The target is a colicin D immunity protein domain-containing protein from a Gammaproteobacteria bacterium: MITINLRESLIDLLRIIASVDEQLNYEKRVPIENVLDELICGWFDDLYNPNTTLFETAFNSQERRELDRFNYFFEKYVESIPDSPKLIDLQTSDEWKKIQSLANDTINKCGWDE

The starting binder is a nanobody, numbered sequentially rather than by an antibody scheme: QVQLVESGGGLVQPGGSLRLSCAASGFSIRYTRVGWFRQDPGKEREFVAALVGISGYTAYADSVKGRFTISRDNAKNTLYLQMNNPKPEDTAVYYCARGGSPGPLSSAEAYAYWGQGTQVTVSS

Modelled complex:
């Protein structure tokens, strides 16, 4: 039986977003056509559901404010990108680098750095 | 507020065609999993088709492959189900749904937001 921990899963996804190396390692584990879908839908459909009791139990108020800030910019970024982009094309863009930096900033502010 | 509103249901002849629409608000269909389910009275909701995120990946139930097509118009934030060559077995209430829980695309439990449904009746 596999138990999915919302807190650990969301923090792990942020670490993947924050790091080119982690994104490349992640790509090896998923079908190549779905890498960006896994990152984006993983965040919006599976993990970032802030109006749920589970989410409010998993993260304190300060953590939720930082995640809300990240989500605001991440959603804006996703709205702006072309259909069916490849991960490698994102990794060379200034806009994706800003999202990576914001993810890292969120990790640091919440004390989730290793 | 997340809302999903289905329309376009009605009576259709076997072998004809019908297009269902789902107007979404409060979220962008471009970055989510969205899909169509259907339900006969007294039965469980049955997966019909799903469309995923940025890539636009699509999945279909075996019973509708080659006859139904899921699509979207991102500018209108609207999901569609084109129903070609419908059969009497396709008679059901059709629901539009948005993801919100982990799970397979074909599992109703992976979807947290549902429309009110639109009736499709395929007559002989």
């Amino acid at each position: 039986m596999i138990t999915i921990n919302l807190r650990e899963s969301l923090i792990d996804l942020l670490r993947i977003i924050a790091s080119v190396d982690e994104q490349l390692n992640y790509e090896k584990r998923v079908p190549i056509e779905n890498v960006l879908d896994e990152l984006i839908c993983g965040w919006f459909d599976d993990l970032y559901n802030p109006n749920t009791t589970l989410f409010e139990t998993a993260f304190n108020s300060q953590e939720r404010r930082e995640l809300d800030r990240f989500n605001y910019f991440f959603e804006k970024y996703v709205e702006s990108i072309p259909d069916s982009p490849k991960l490698i094309d994102l990794q060379t863009s200034d806009e994706w680098k800003k999202i990576q930096s914001l993810a890292n900033d969120t990790i640091n502010k919440c004390g989730w750095d290793e | 507020q997340v809302q999903l509103v289905e329309s376009g249901g009605g009576l259709v002849q076997p072998g004809g065609s019908l297009r269902l629409s789902c107007a979404a608000s409060g979220f962008s269909i471009r970055y989510t999993r969205v899909g169509w389910f259907r339900q006969d009275p007294g039965k469980e909701r049955e997966f019909v088709a799903a469309l995923v995120g940025i890539s636009g990946y699509t999945a279909y139930a075996d019973s509708v492959k080659g006859r139904f097509t899921i699509s979207r118009d991102n500018a209108k934030n609207t999901l569609y189900l084109q129903m070609n060559n419908p059969k009497p077995e396709d008679t059901a209430v059709y629901y539009c749904a948005r993801g919100g829980s982990p799970g397979p695309l074909s599992s109703a439990e992976a979807y947290a937001y549902w429309g009110q449904g639109t009736q499709v009746t395929v007559s002989s």

The site pairs acidic target residues, including Asp37, Asp45 and Asp46, with a hydrophobic patch of Ile40, Phe44, Val78 and Ile81. The binder's Tyr31 (CDR1) and Ile54 (CDR2) cover the patch, while its Arg33 (CDR1) and Arg98 (CDR3) form salt bridges with target Asp45. All structures and outcomes here are computed, not measured. Each step modifies the incumbent, the best design so far.

Problem: Would Tyr31→Ile with Ile54→Lys make a stronger or a weaker candidate?

Solution: Far stronger, by prediction, and it becomes the incumbent. Ile31 gives up tyrosine's hydrogen bond to target Glu75 but reaches Ile40. Lys54 still lies against target Ile40 and Ile81, and adds hydrogen bonds to the backbone of Val78 and Ile81. Lysine's greasy stem and charged tip plausibly suit this spot, though either replacement could drive the gain.

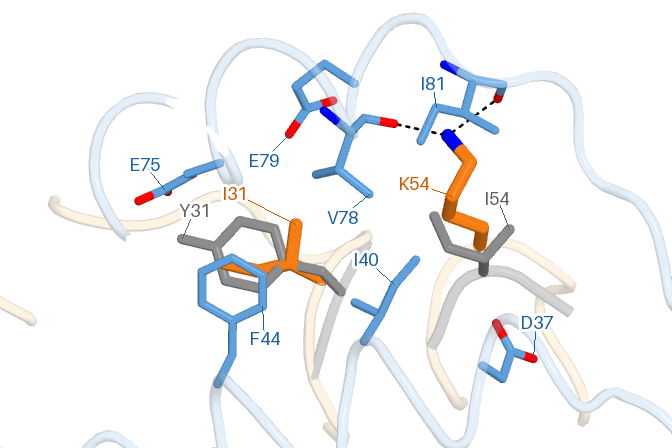
Tyr31→Ile and Ile54→Lys near target Ile40, Phe44 and Ile81, with old side chains gray, new ones orange and target residues blue. These views use one predicted model apiece and draw its polar contacts as dashes; the text follows the consensus of the predictions, so the two can differ.

Problem: Would Ser28→Asn, Lys54→Phe and Gly99→Lys make binding worse or better?

Solution: Worse, the model says. Lys99 in CDR3 gains a salt bridge to target Asp46, but Asn28 in CDR1 loses serine's hydrogen bond to target Glu79. Phe54 covers the patch yet cannot donate lysine's bonds to the target backbone, which may be part of the cost.

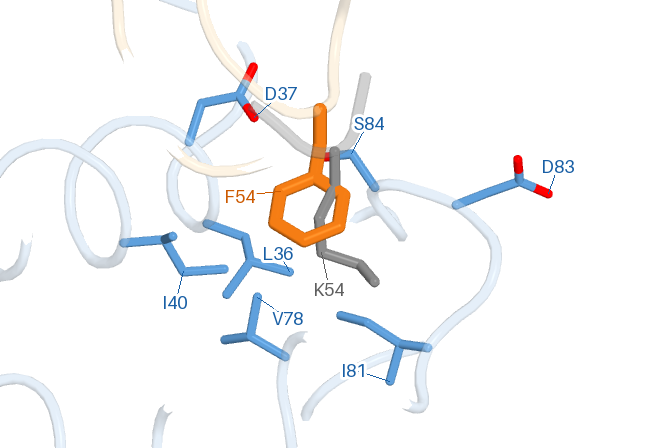
Lys54→Phe among target Ile40, Val78 and Ile81.

Problem: Do Thr32→Lys, Lys54→Trp and Arg98→Ile strengthen the binder's hold?

Solution: No, predicted binding is far weaker, with no reliable placement on the target. In the incumbent, Thr32 and Arg98 both engage target Asp45, and isoleucine cannot replace that salt bridge. Added bulk at the other positions might also interfere.

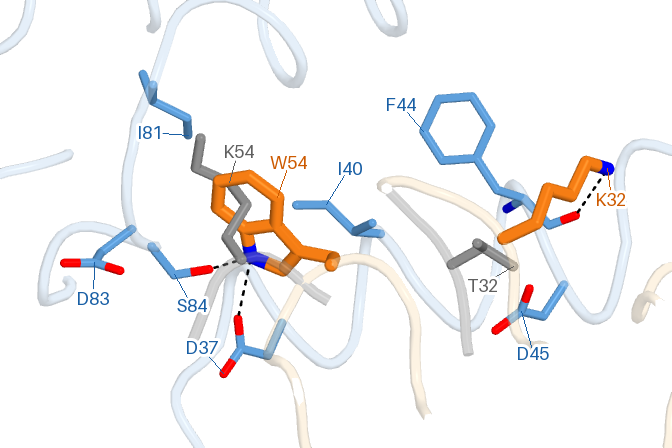
Lys54→Trp and Thr32→Lys with target Asp37, Asp45 and Ile81.

Problem: Is a variant with Ser28→Thr and Thr32→Val a stronger or a weaker candidate?

Solution: Weaker, the prediction suggests. Binder residue 28 switches its hydrogen bond from target Glu79 to Glu75. Val32 rests against target Asp45 without threonine's hydroxyl to bond it, while binder Gly100 gains a backbone bond there. These trades do not clearly explain the decline.

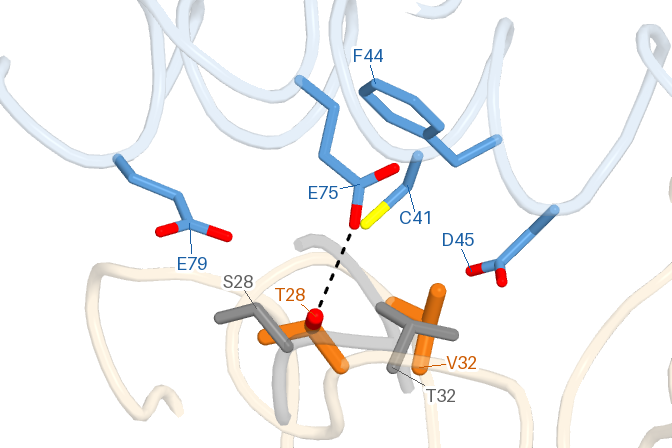
Ser28→Thr and Thr32→Val with target Asp45, Glu75 and Glu79.

Problem: Hypothetically, would Ile29→Leu and Ile31→Trp make this binder worse or better?

Solution: Worse, as modelled. Binder residue 29 makes no lasting contact either way. The larger Trp31 reaches target Val78 and Glu79 but leaves Ile40, and the binder's Ser28, Thr32 and Lys54 lose hydrogen bonds. In this setting, the ring may unsettle its neighbors.

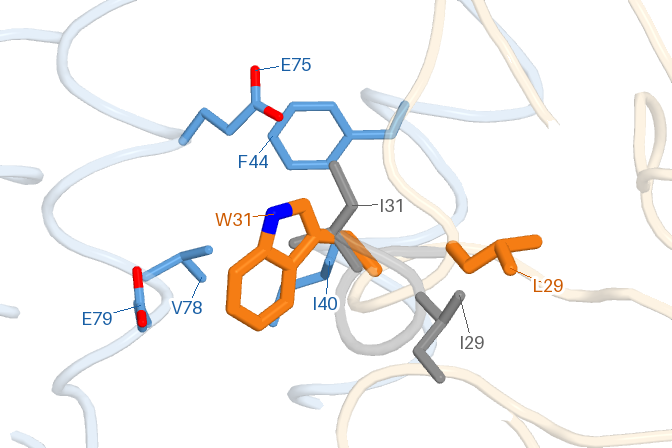
Ile31→Trp and Ile29→Leu with target Phe44, Val78 and Glu79.

Problem: Do Ser28→Asp and Ser55→Lys tighten the binder's grip?

Solution: No, the computed grip is far weaker, and the pose is uncertain. Asp28 would put a negative charge near target Glu79. Lys55 removes the small CDR2 hydroxyl that bonds to target Asp37. Either could hurt.

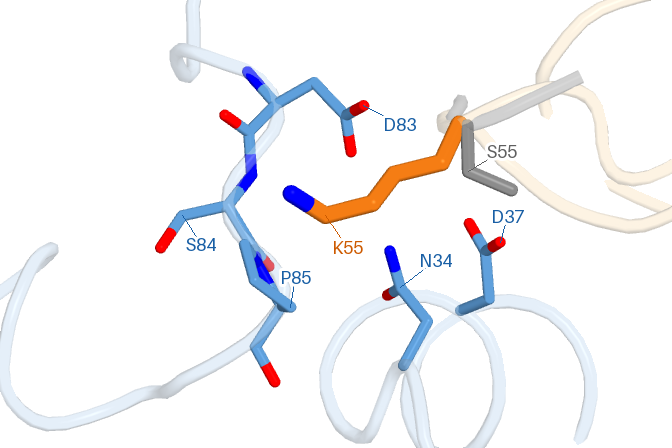
Ser55→Lys laid onto the incumbent's pose, near target Asn34 and Asp37.

Problem: Would Thr32→Leu, Gly99→Arg and Pro102→Gly give a stronger or a weaker candidate?

Solution: Far weaker in the prediction, which finds no convincing complex. The original residues sit by target Asp45 and Asp46. Larger side chains may crowd that area despite arginine's favorable charge, and trading proline for glycine may loosen CDR3.

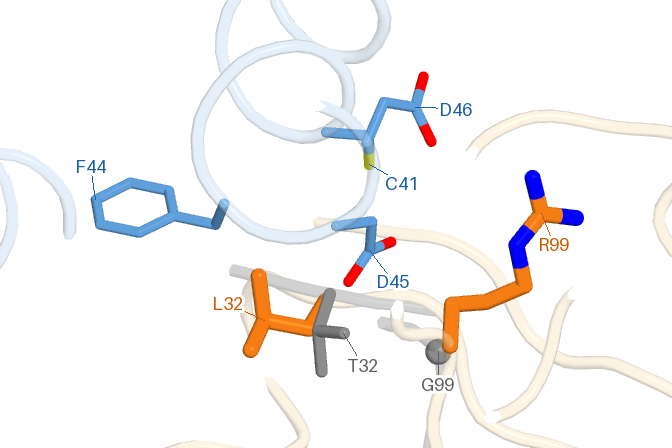
Thr32→Leu and Gly99→Arg with target Asp45 and Asp46.

Problem: Would Lys54→Ile and Ser101→Gly leave binding worse or better?

Solution: Worse, by prediction. Ile54 packs broadly, reaching target Pro85, but lacks lysine's bonds to the backbone of Val78 and Ile81. Gly101 in CDR3 loses a backbone bond to target Asp45. Together with step 2, this hints that packing alone does not substitute for lysine's tip.

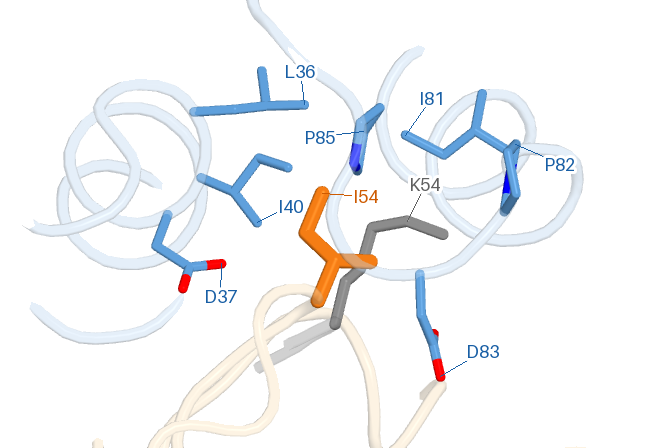
Lys54→Ile near target Ile40, Ile81 and Pro85.

Problem: Do Val52→Pro and Pro102→Arg strengthen the hold on the target?

Solution: No, modelled binding is far weaker, with no dependable pose to inspect. Val52 only grazes target Asp37 and Cys41, so proline may act by distorting CDR2. Arg102 removes the rigid ring that rests on target Asp46.

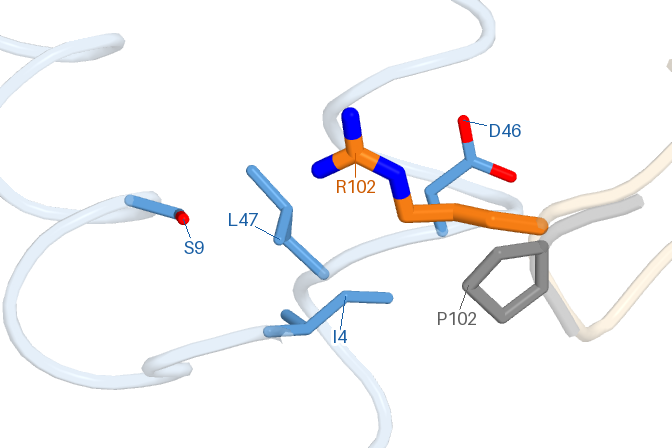
Pro102→Arg laid onto the incumbent's pose, near target Asp46 and Leu47.

Problem: Would Thr32→Val, Gly99→Gln and Ser101→Gly make a stronger or a weaker candidate?

Solution: Stronger, the model suggests, and this is the new incumbent. Binder residues 32 and 101 give up hydrogen bonds to target Asp45, though Val32 packs there, and Gln99 only brushes it. Binder Arg33 gains a salt bridge to target Glu38, which may help. Val32 and Gly101 each appeared in a losing step, so the combination seems to matter.

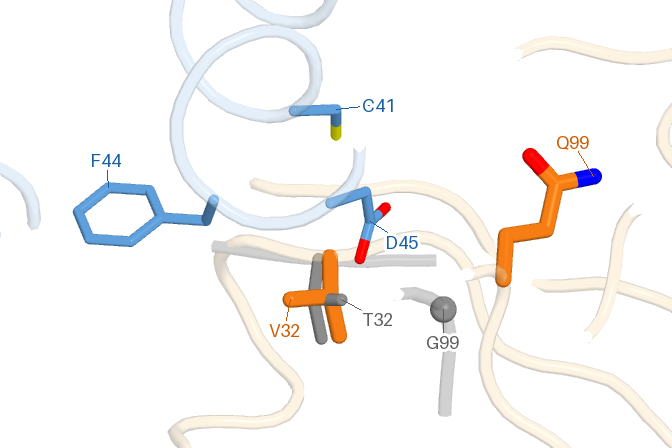
Thr32→Val and Gly99→Gln with target Cys41, Phe44 and Asp45.

Problem: Would Val32→Met and Val52→Tyr make binding worse or better?

Solution: Far worse, as computed, with no trustworthy pose. The two valines sit against target Asp45 and Asp37, respectively, and there may be little room for anything larger.

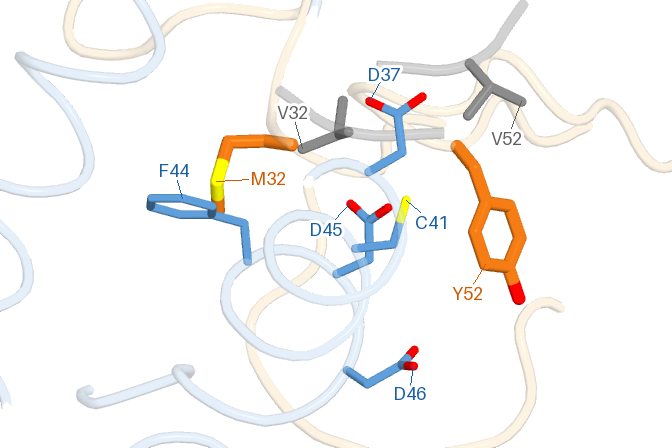
Val32→Met and Val52→Tyr with target Asp37, Cys41 and Asp45.

Problem: Do Ile31→Val, Ser55→Ala and Pro102→Phe improve the grip?

Solution: No, it is predicted to be far weaker. The shorter Val31 loses touch with target Glu75. Ala55 keeps its backbone bond to target Asp37 but loses the side-chain bond, while Phe102 still meets target Asp46. The missing hydroxyl is a plausible cause, though it is not tested alone.

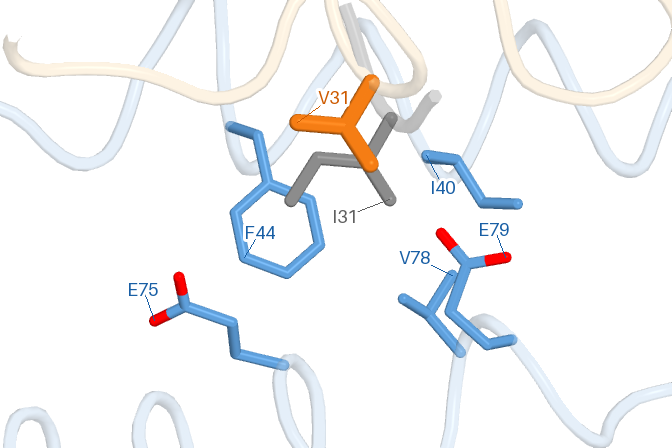
Ile31→Val near target Ile40, Phe44 and Glu75.

Problem: Is a variant with Ser28→Pro, Ile31→Leu and Gly53→His stronger or weaker?

Solution: Far weaker in the model, which cannot place it reliably. Proline removes the hydroxyl that bonds to target Glu79, and leucine reshapes a contact with the patch. Histidine may crowd target Asp37 and Cys41, which the glycine in CDR2 just skims.

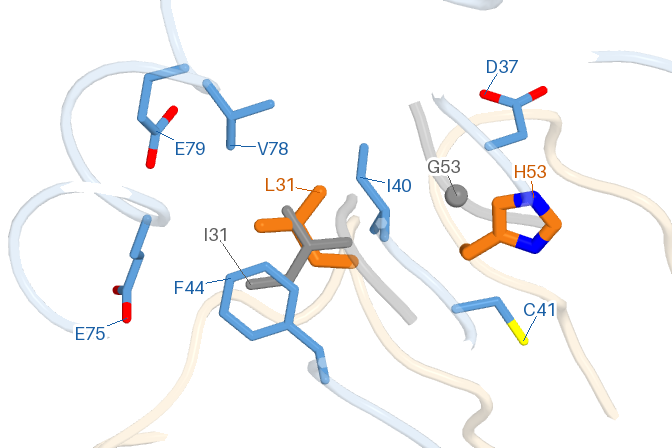
Ile31→Leu and Gly53→His with target Asp37, Cys41 and Phe44.

Problem: Would Ser28→Thr, Ile29→Leu and Ile31→Trp make this binder worse or better?

Solution: Better, by prediction, and it becomes the incumbent. Trp31 keeps isoleucine's contacts, including target Ile40, and extends to Glu79. Both Trp31 and Thr28 hydrogen-bond to target Glu75, while Leu29 has no stable contact. Leu29 and Trp31 lost in step 5, so Thr28 or the replacements from step 10 may help the ring settle.

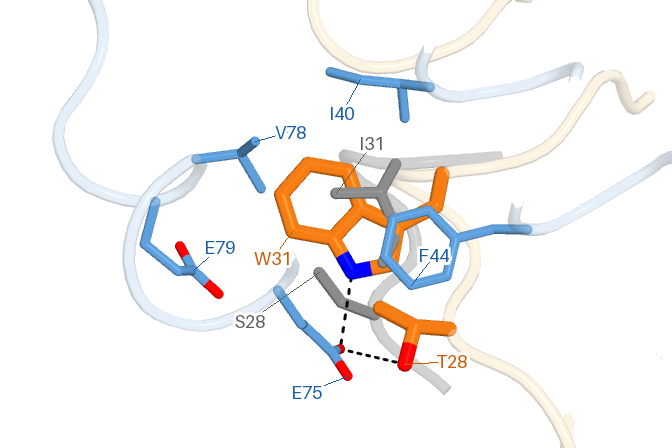
Ile31→Trp and Ser28→Thr with target Ile40, Glu75 and Glu79.

Problem: Do Thr28→Ile, Arg33→Ser and Gly101→Ser strengthen the hold?

Solution: No, expected binding is far weaker, and no credible pose emerges. Ser33 cannot reproduce arginine's salt bridges to target Glu38, Asp45 and Asp46, making it the likeliest cause. Ile28 also lacks the hydroxyl for target Glu75, while Ser101 restores an earlier residue.

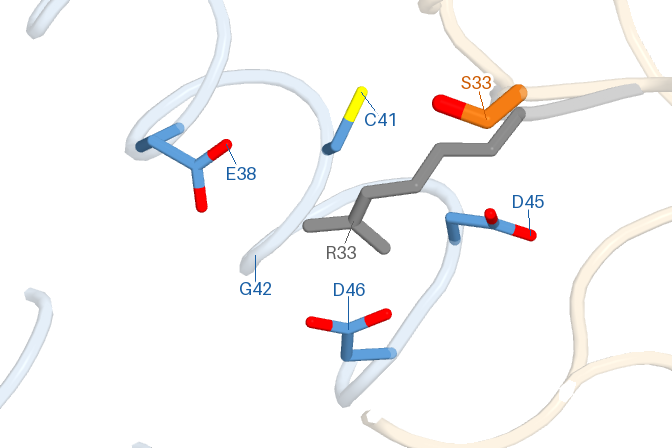
Arg33→Ser laid onto the incumbent's pose, near target Glu38, Asp45 and Asp46.

Problem: Would Lys54→Gly and Arg98→Tyr give a stronger or a weaker candidate?

Solution: Far weaker, as modelled, with the pose left in doubt. Glycine strips away lysine's packing, its bonds to the target backbone and its salt bridge to target Asp83. Tyrosine removes the charge paired with target Asp45.

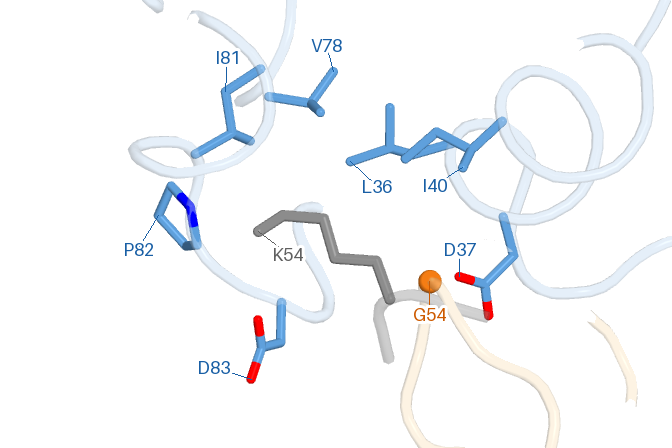
Lys54→Gly laid onto the incumbent's pose, near target Ile40, Ile81 and Asp83.

The best design comes from step 14 and carries Ser28→Thr, Ile29→Leu, Tyr31→Trp, Thr32→Val, Ile54→Lys, Gly99→Gln and Ser101→Gly. It is predicted to bind far better than the start, with a confidently modelled interface.

Its sequence is: QVQLVESGGGLVQPGGSLRLSCAASGFTLRWVRVGWFRQDPGKEREFVAALVGKSGYTAYADSVKGRFTISRDNAKNTLYLQMNNPKPEDTAVYYCARQGGPGPLSSAEAYAYWGQGTQVTVSS

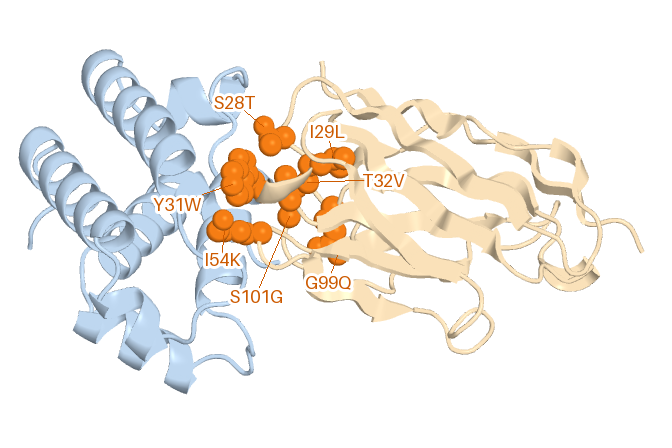
The final complex, with the target pale blue, the binder pale orange and side chains that differ from the start as orange spheres.

The predictions favor a binder that covers the hydrophobic patch and pairs with the surrounding acids. On the binder, that means Lys54 for both packing and polar bonds, and a hydrophobic residue at 31, with tryptophan doing best alongside Thr28 and Val32. Arg33 and Arg98 supply positive charge around target Asp45, Ser55 offers a hydroxyl to target Asp37, and Pro102 rests on target Asp46.

They disfavor combinations that remove those anchors, add bulk at binder positions 32, 52 or 53, or put an acid at 28. Extra positive charge is no general remedy, even on this acidic surface. Because every step combines replacements, these preferences are inferences, and a replacement that loses in one setting can be worth retrying in another.